Student: The target is the addiction module toxin RelE from Candidatus Yonathbacteria: MYELAFAKSFRTSIKRLSQSKDSRIISARLEVVVESIRQRKTIDRKYKDHALRGEYLGYRECHIKPDVLLLYEVDEQMLLVTLVNIGSHSELFGS

The starting nanobody, numbered sequentially along its chain, is: QVQLQESGGGLVQPGGSLRLSCAASGFIESILWYRWYRQAPGEEREFVAFIDVDDGTTNYADSVKGRFTISRDNGKNTLYLQMNSLKPEDTAVYFCVAGGILFSNSWGQGTQVTVSS

Tutor: All the structures and outcomes we discuss are computed predictions, and none comes from an experiment.

Student: What happens when the binder's CDR2 gets D52N and D54F together?

Tutor: Predicted binding is greatly reduced. In the parent sequence, D52 forms a salt bridge with target K15, and D54 with target R11 and K15. The mutant cannot be placed reliably on the target. Removing the negative charges that face this basic patch is the likely cause, though the effects of the two substitutions cannot be separated.

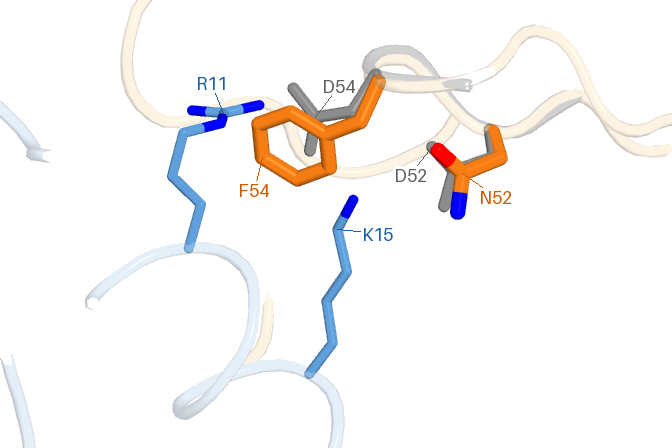
D52N and D54F laid onto the parent's pose near target R11 and K15, with old side chains gray, new ones orange and target residues blue. In every panel, a dashed line is a polar contact in that particular model; the text follows the consensus of the predictions, so the two can differ.

Student: What does L102G do in CDR3?

Tutor: The modelled interaction gets much weaker. Binder L102 rests against target L30 and E31 and makes a backbone hydrogen bond to target S27. With glycine, no dependable binding arrangement emerges, perhaps because the loop loses a hydrophobic anchor and becomes more flexible.

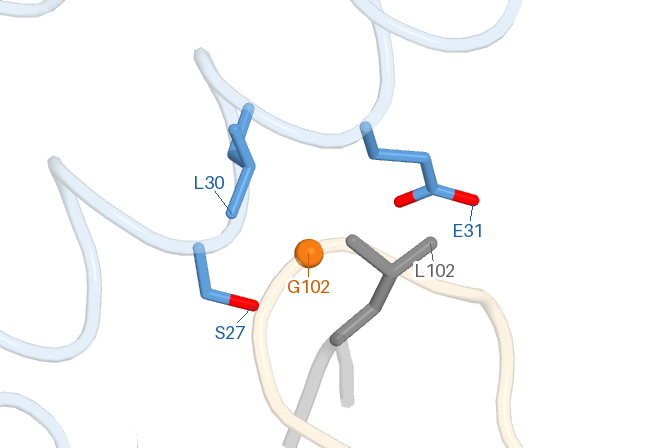
L102G beside target S27, L30 and E31.

Student: And W33Y, in CDR1?

Tutor: Predicted binding is essentially unchanged. Tryptophan only grazes target K15 and S18, while tyrosine settles against K15. Either aromatic ring can plausibly lie along the lysine's carbon chain. The parent sequence keeps W33.

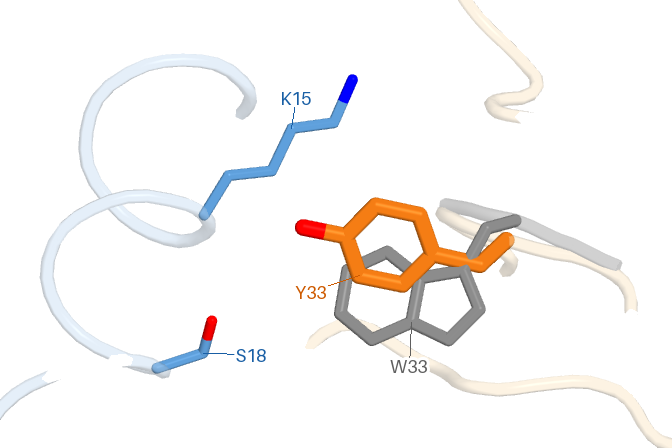
W33Y near target K15 and S18.

Student: How does the CDR3 mutant F103K fare?

Tutor: It is predicted to be harmful. Binder F103 nestles among target I14, S18, S23 and S27, whereas lysine merely brushes target E31. Neighboring binder L102 gains contact with target V34 but loses its hydrogen bond to S27 and its packing against E31. A flexible, charged side chain seems a poor replacement for the ring.

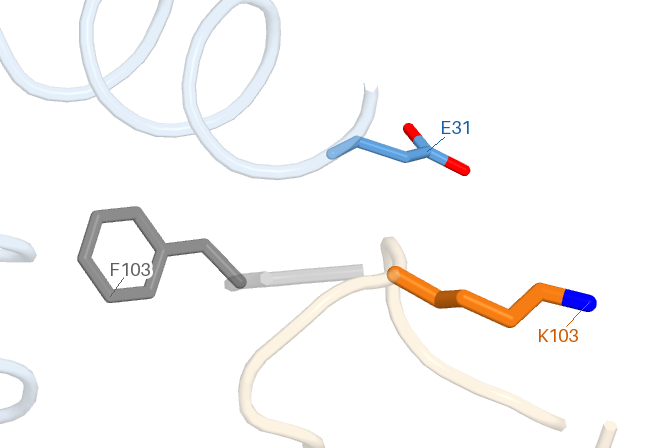
F103K near target E31, with the old binder laid onto the new pose.

Student: What about S30Y in CDR1?

Tutor: The modelled interaction gets weaker. Serine hardly reaches target F6, while tyrosine lies against both L4 and F6. Binder L32 and F103 also pick up target R11 and I26, respectively, but binder F27 loses its contact with F6. The new ring may compete for a surface that F27 already covers well.

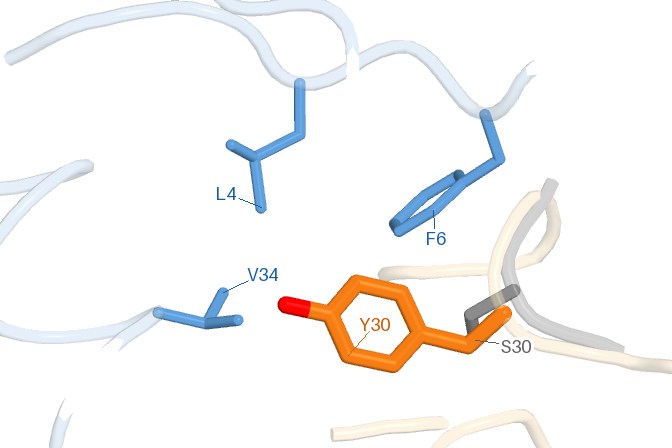
S30Y with target L4, F6 and V34.

Student: Suppose the binder takes L32W in CDR1 along with F103Q.

Tutor: Predicted binding is sharply reduced. L32 normally sits against target I14 and K15, and F103 also covers I14, but this mutant's placement is uncertain. Tryptophan might crowd the target helix, and glutamine gives up an aromatic surface. Either or both could be responsible.

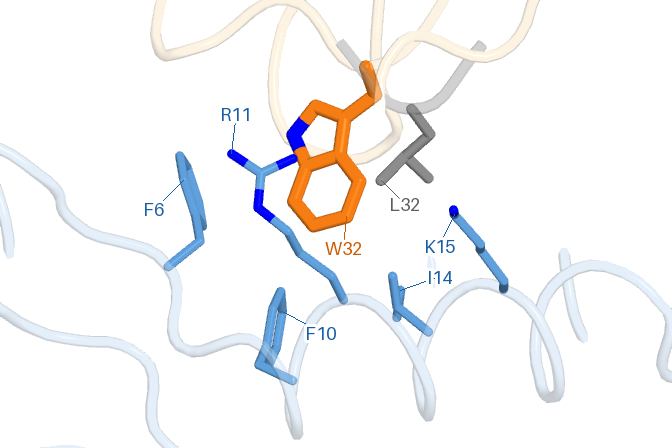
L32W among target F6, F10, R11, I14 and K15.

Student: Back at binder position 30, what does S30W do?

Tutor: This substitution is predicted to be very harmful. Like tyrosine, tryptophan extends onto target L4 and F6, and again binder F27 loses F6. A new contact between binder I101 and target I14 apparently does not compensate. The larger ring does more damage, which fits the idea of crowding.

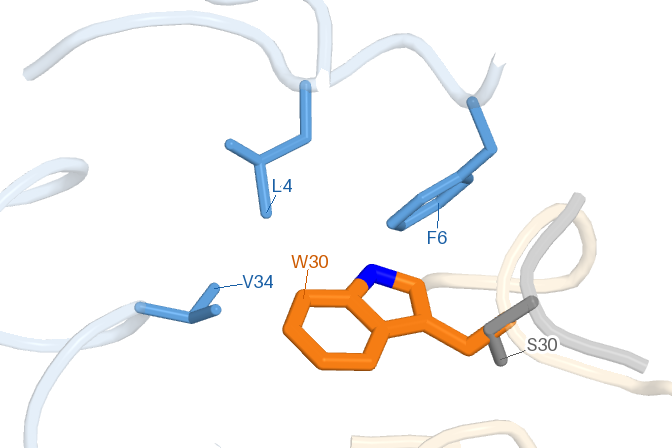
S30W with target L4, F6 and V34.

Student: What comes of L102P in the binder?

Tutor: Predicted binding is reduced. Proline retains the backbone hydrogen bond to target S27 and the packing against L30 and E31, and binder F103 adds a contact with target I26. These contacts do not explain the decline, although proline's rigid ring might strain the loop.

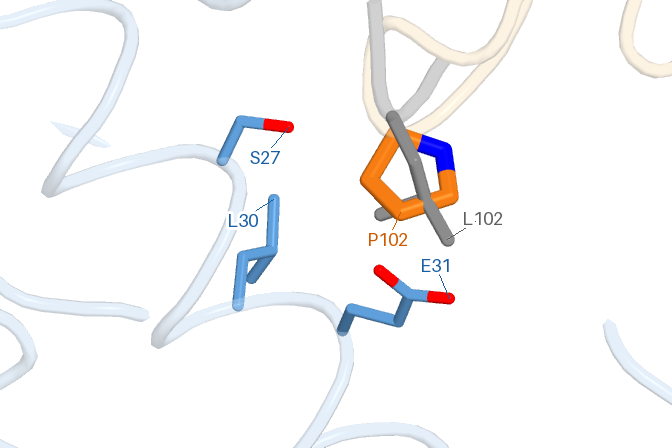
L102P beside target S27, L30 and E31.

Student: And Y34M in CDR1 combined with L102F?

Tutor: The modelled interaction gets stronger, and this mutant becomes the parent sequence. F102 preserves leucine's contacts with target S27, L30 and E31 and extends to V34, while binder F103 gains target L17. Binder position 34 has no lasting target contact as either tyrosine or methionine. Fuller hydrophobic coverage by F102 is a plausible explanation, but neither substitution appears alone, so the credit belongs to the pair.

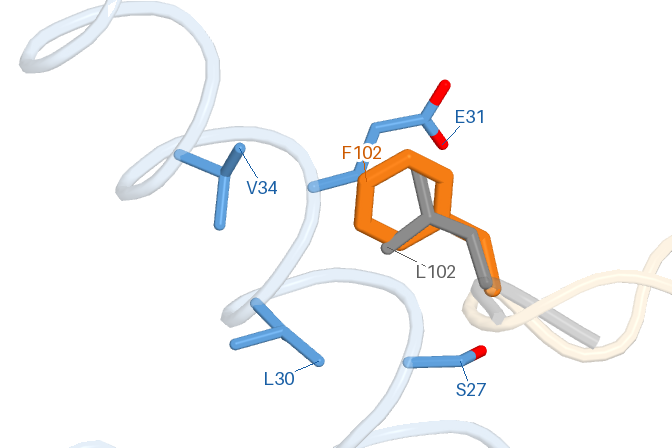
L102F with target S27, L30, E31 and V34.

Student: On that parent sequence, what is the effect of S30N?

Tutor: It is predicted to be harmful. Serine's glancing contact with target F6 disappears, and asparagine finds no consistent partner. Tyrosine, tryptophan and asparagine are all larger than serine, which suggests that this position suits a small residue.

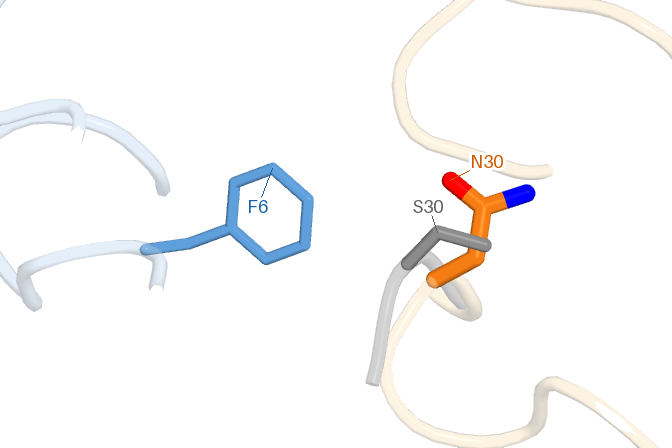
S30N near target F6.

Student: How about I101L in CDR3?

Tutor: Predicted binding is reduced. Both isomers lie against target F6 and F10, so the contacts offer no clear reason. Isoleucine branches closer to the backbone and may fit this aromatic surface more snugly.

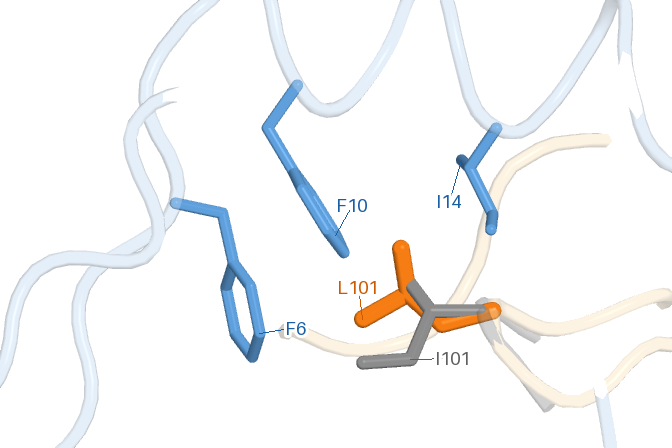
I101L with target F6, F10 and I14.

Student: What does the binder substitution F103Y do?

Tutor: Predicted binding is improved, so Y103 joins the parent sequence. The ring stays among target I14, S18, S23 and S27, giving up L17, and now hydrogen bonds to the backbone of I14 and S18. Tyrosine probably suits this site because its hydroxyl adds a polar anchor while its ring preserves most of the packing that lysine loses.

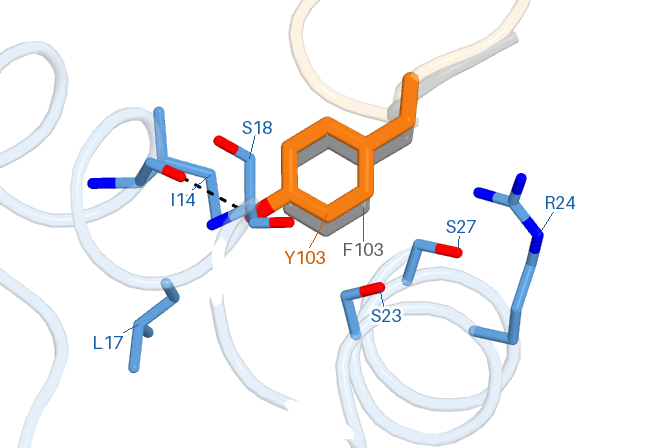
F103Y among target I14, L17, S18, S23, R24 and S27.

Student: What happens with E29Q in CDR1?

Tutor: It is predicted to be harmless, with no clear gain, so E29 stays. Both residues lean on target F6 and make a backbone hydrogen bond to target R11. Neither contact requires a charged side chain, which may be why the similarly shaped glutamine is tolerated.

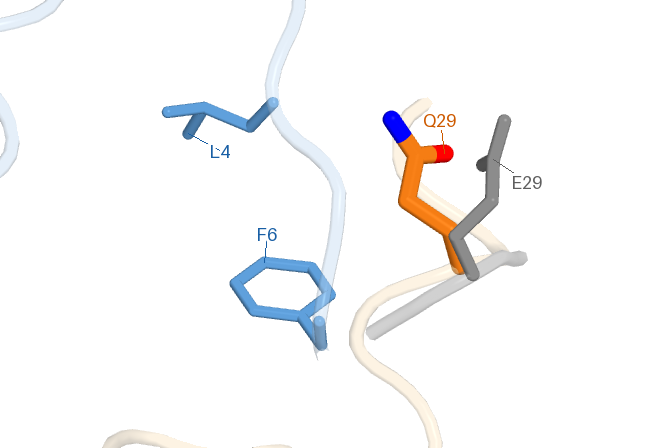
E29Q near target L4 and F6.

Student: And W33E in the binder?

Tutor: The modelled interaction gets far weaker. In the current parent sequence, W33 lies against target K15, while glutamate keeps no regular contact with the target. An acid might seem a natural partner for lysine, but this position appears to need a ring that covers the lysine's nonpolar stem.

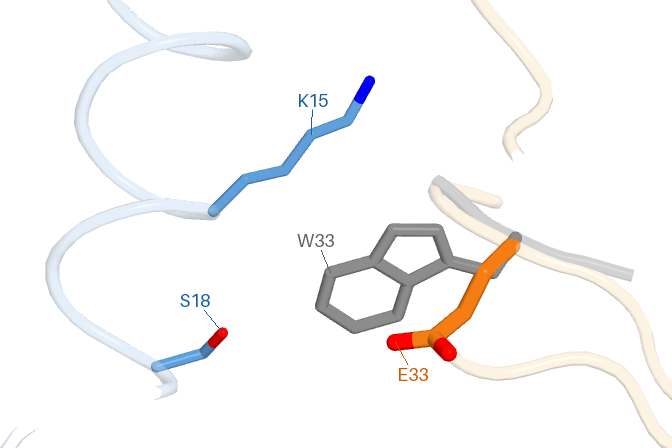
W33E near target K15 and S18.

Student: What if CDR1 carries both E29W and I31F?

Tutor: Together they are predicted to be very harmful. Binder E29 and I31 each make a backbone hydrogen bond to target R11, and E29 also contacts target F6. The mutant has no trustworthy docked position. The bulky rings may distort the stretch of loop that holds R11, but neither can be blamed individually.

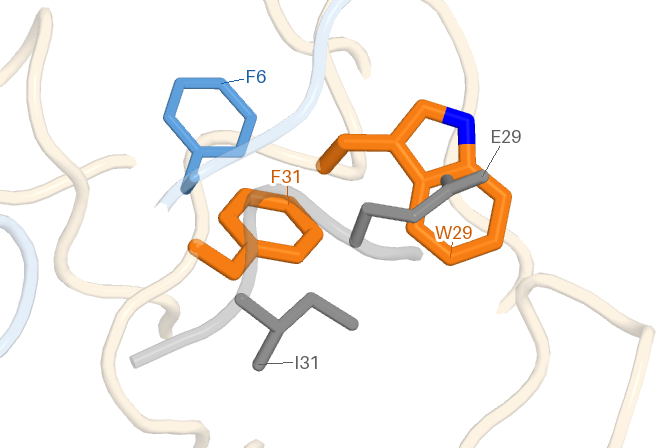
E29W and I31F with target F6.

Student: How does the binder respond to W33D?

Tutor: Predicted binding is greatly reduced. Tryptophan's packing against target K15 is lost, and aspartate establishes nothing in its place. Both acids fare badly while tyrosine is tolerated, which supports a preference for an aromatic residue.

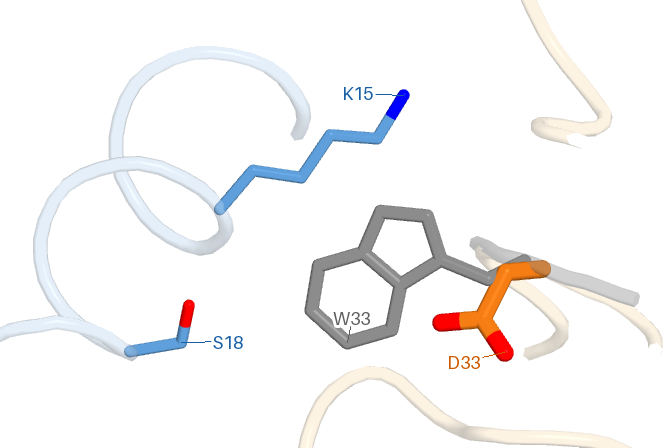
W33D near target K15 and S18.

Student: What about I31Q in CDR1?

Tutor: The modelled interaction gets weaker. The backbone hydrogen bond to target R11 survives, so the contacts leave this unexplained. Isoleucine may help support the loop's shape from within the binder.

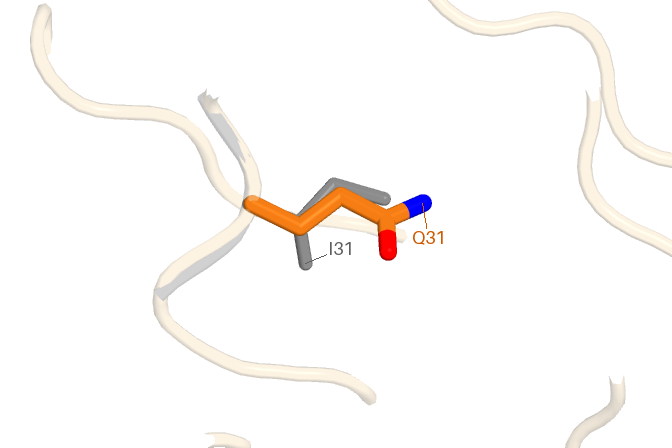
I31Q, with no target residue close enough to be drawn.

Student: And G99E in CDR3?

Tutor: It is predicted to be helpful, and it is carried into the parent sequence. Neither glycine nor glutamate has a persistent target contact here, and binder L32 even loses a contact with target R11, so the interface does not account for the gain. Replacing glycine might steady the loop, or the charge might suit the target's basic residues from a distance, but both ideas are speculative.

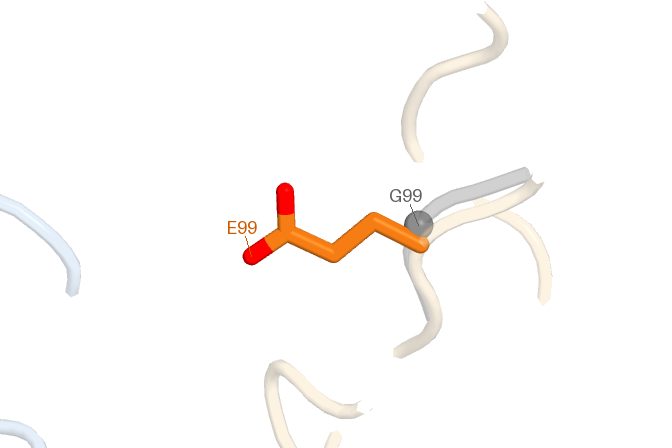
G99E, with no target residue near enough to be shown.

Student: Which design comes out best overall?

Tutor: The one carrying Y34M, G99E, L102F and F103Y. Its predicted binding is greatly improved over the starting nanobody, and its interface is modelled with confidence. Its sequence is: QVQLQESGGGLVQPGGSLRLSCAASGFIESILWMRWYRQAPGEEREFVAFIDVDDGTTNYADSVKGRFTISRDNGKNTLYLQMNSLKPEDTAVYFCVAEGIFYSNSWGQGTQVTVSS

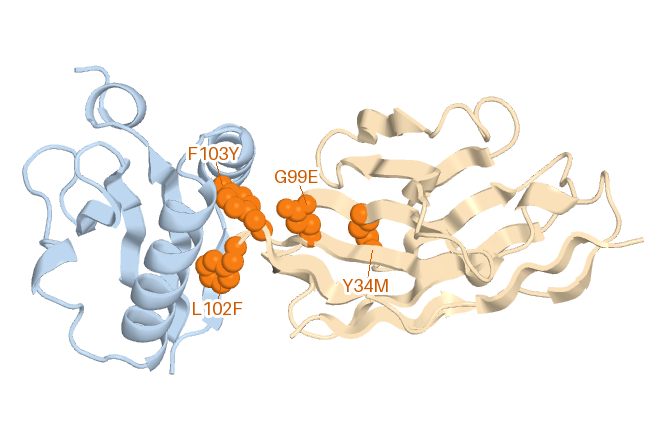
The final complex, with the target pale blue, the binder pale orange and the side chains that differ from the start as orange spheres.

Student: So what does this target want from a binder?

Tutor: The predictions favor hydrophobic and aromatic coverage from CDR3. That means isoleucine at 101 against target F6 and F10, phenylalanine at 102 across target L30, E31 and V34, and tyrosine at 103 to combine packing with hydrogen bonds to the target backbone at I14 and S18. The evidence for binder F102 comes only alongside M34, and binder E99 is favored without any steady contact.

In CDR1, they favor keeping F27 on target L4 and F6, a small serine at 30, L32 against target I14 and K15, and an aromatic ring at 33 beside K15. Target R11 is held through backbone hydrogen bonds from binder positions 29, where glutamate or glutamine serves, and 31, where isoleucine is preferred. In CDR2, the acidic pair D52 and D54 complements target R11 and K15.

In the binder, the predictions argue against removing that acidic pair, enlarging residue 30, placing an acid at 33, or putting bulky rings at 29 and 31 together. They also disfavor glutamine at 31, leucine at 101, glycine or proline at 102, and loss of the ring at 103.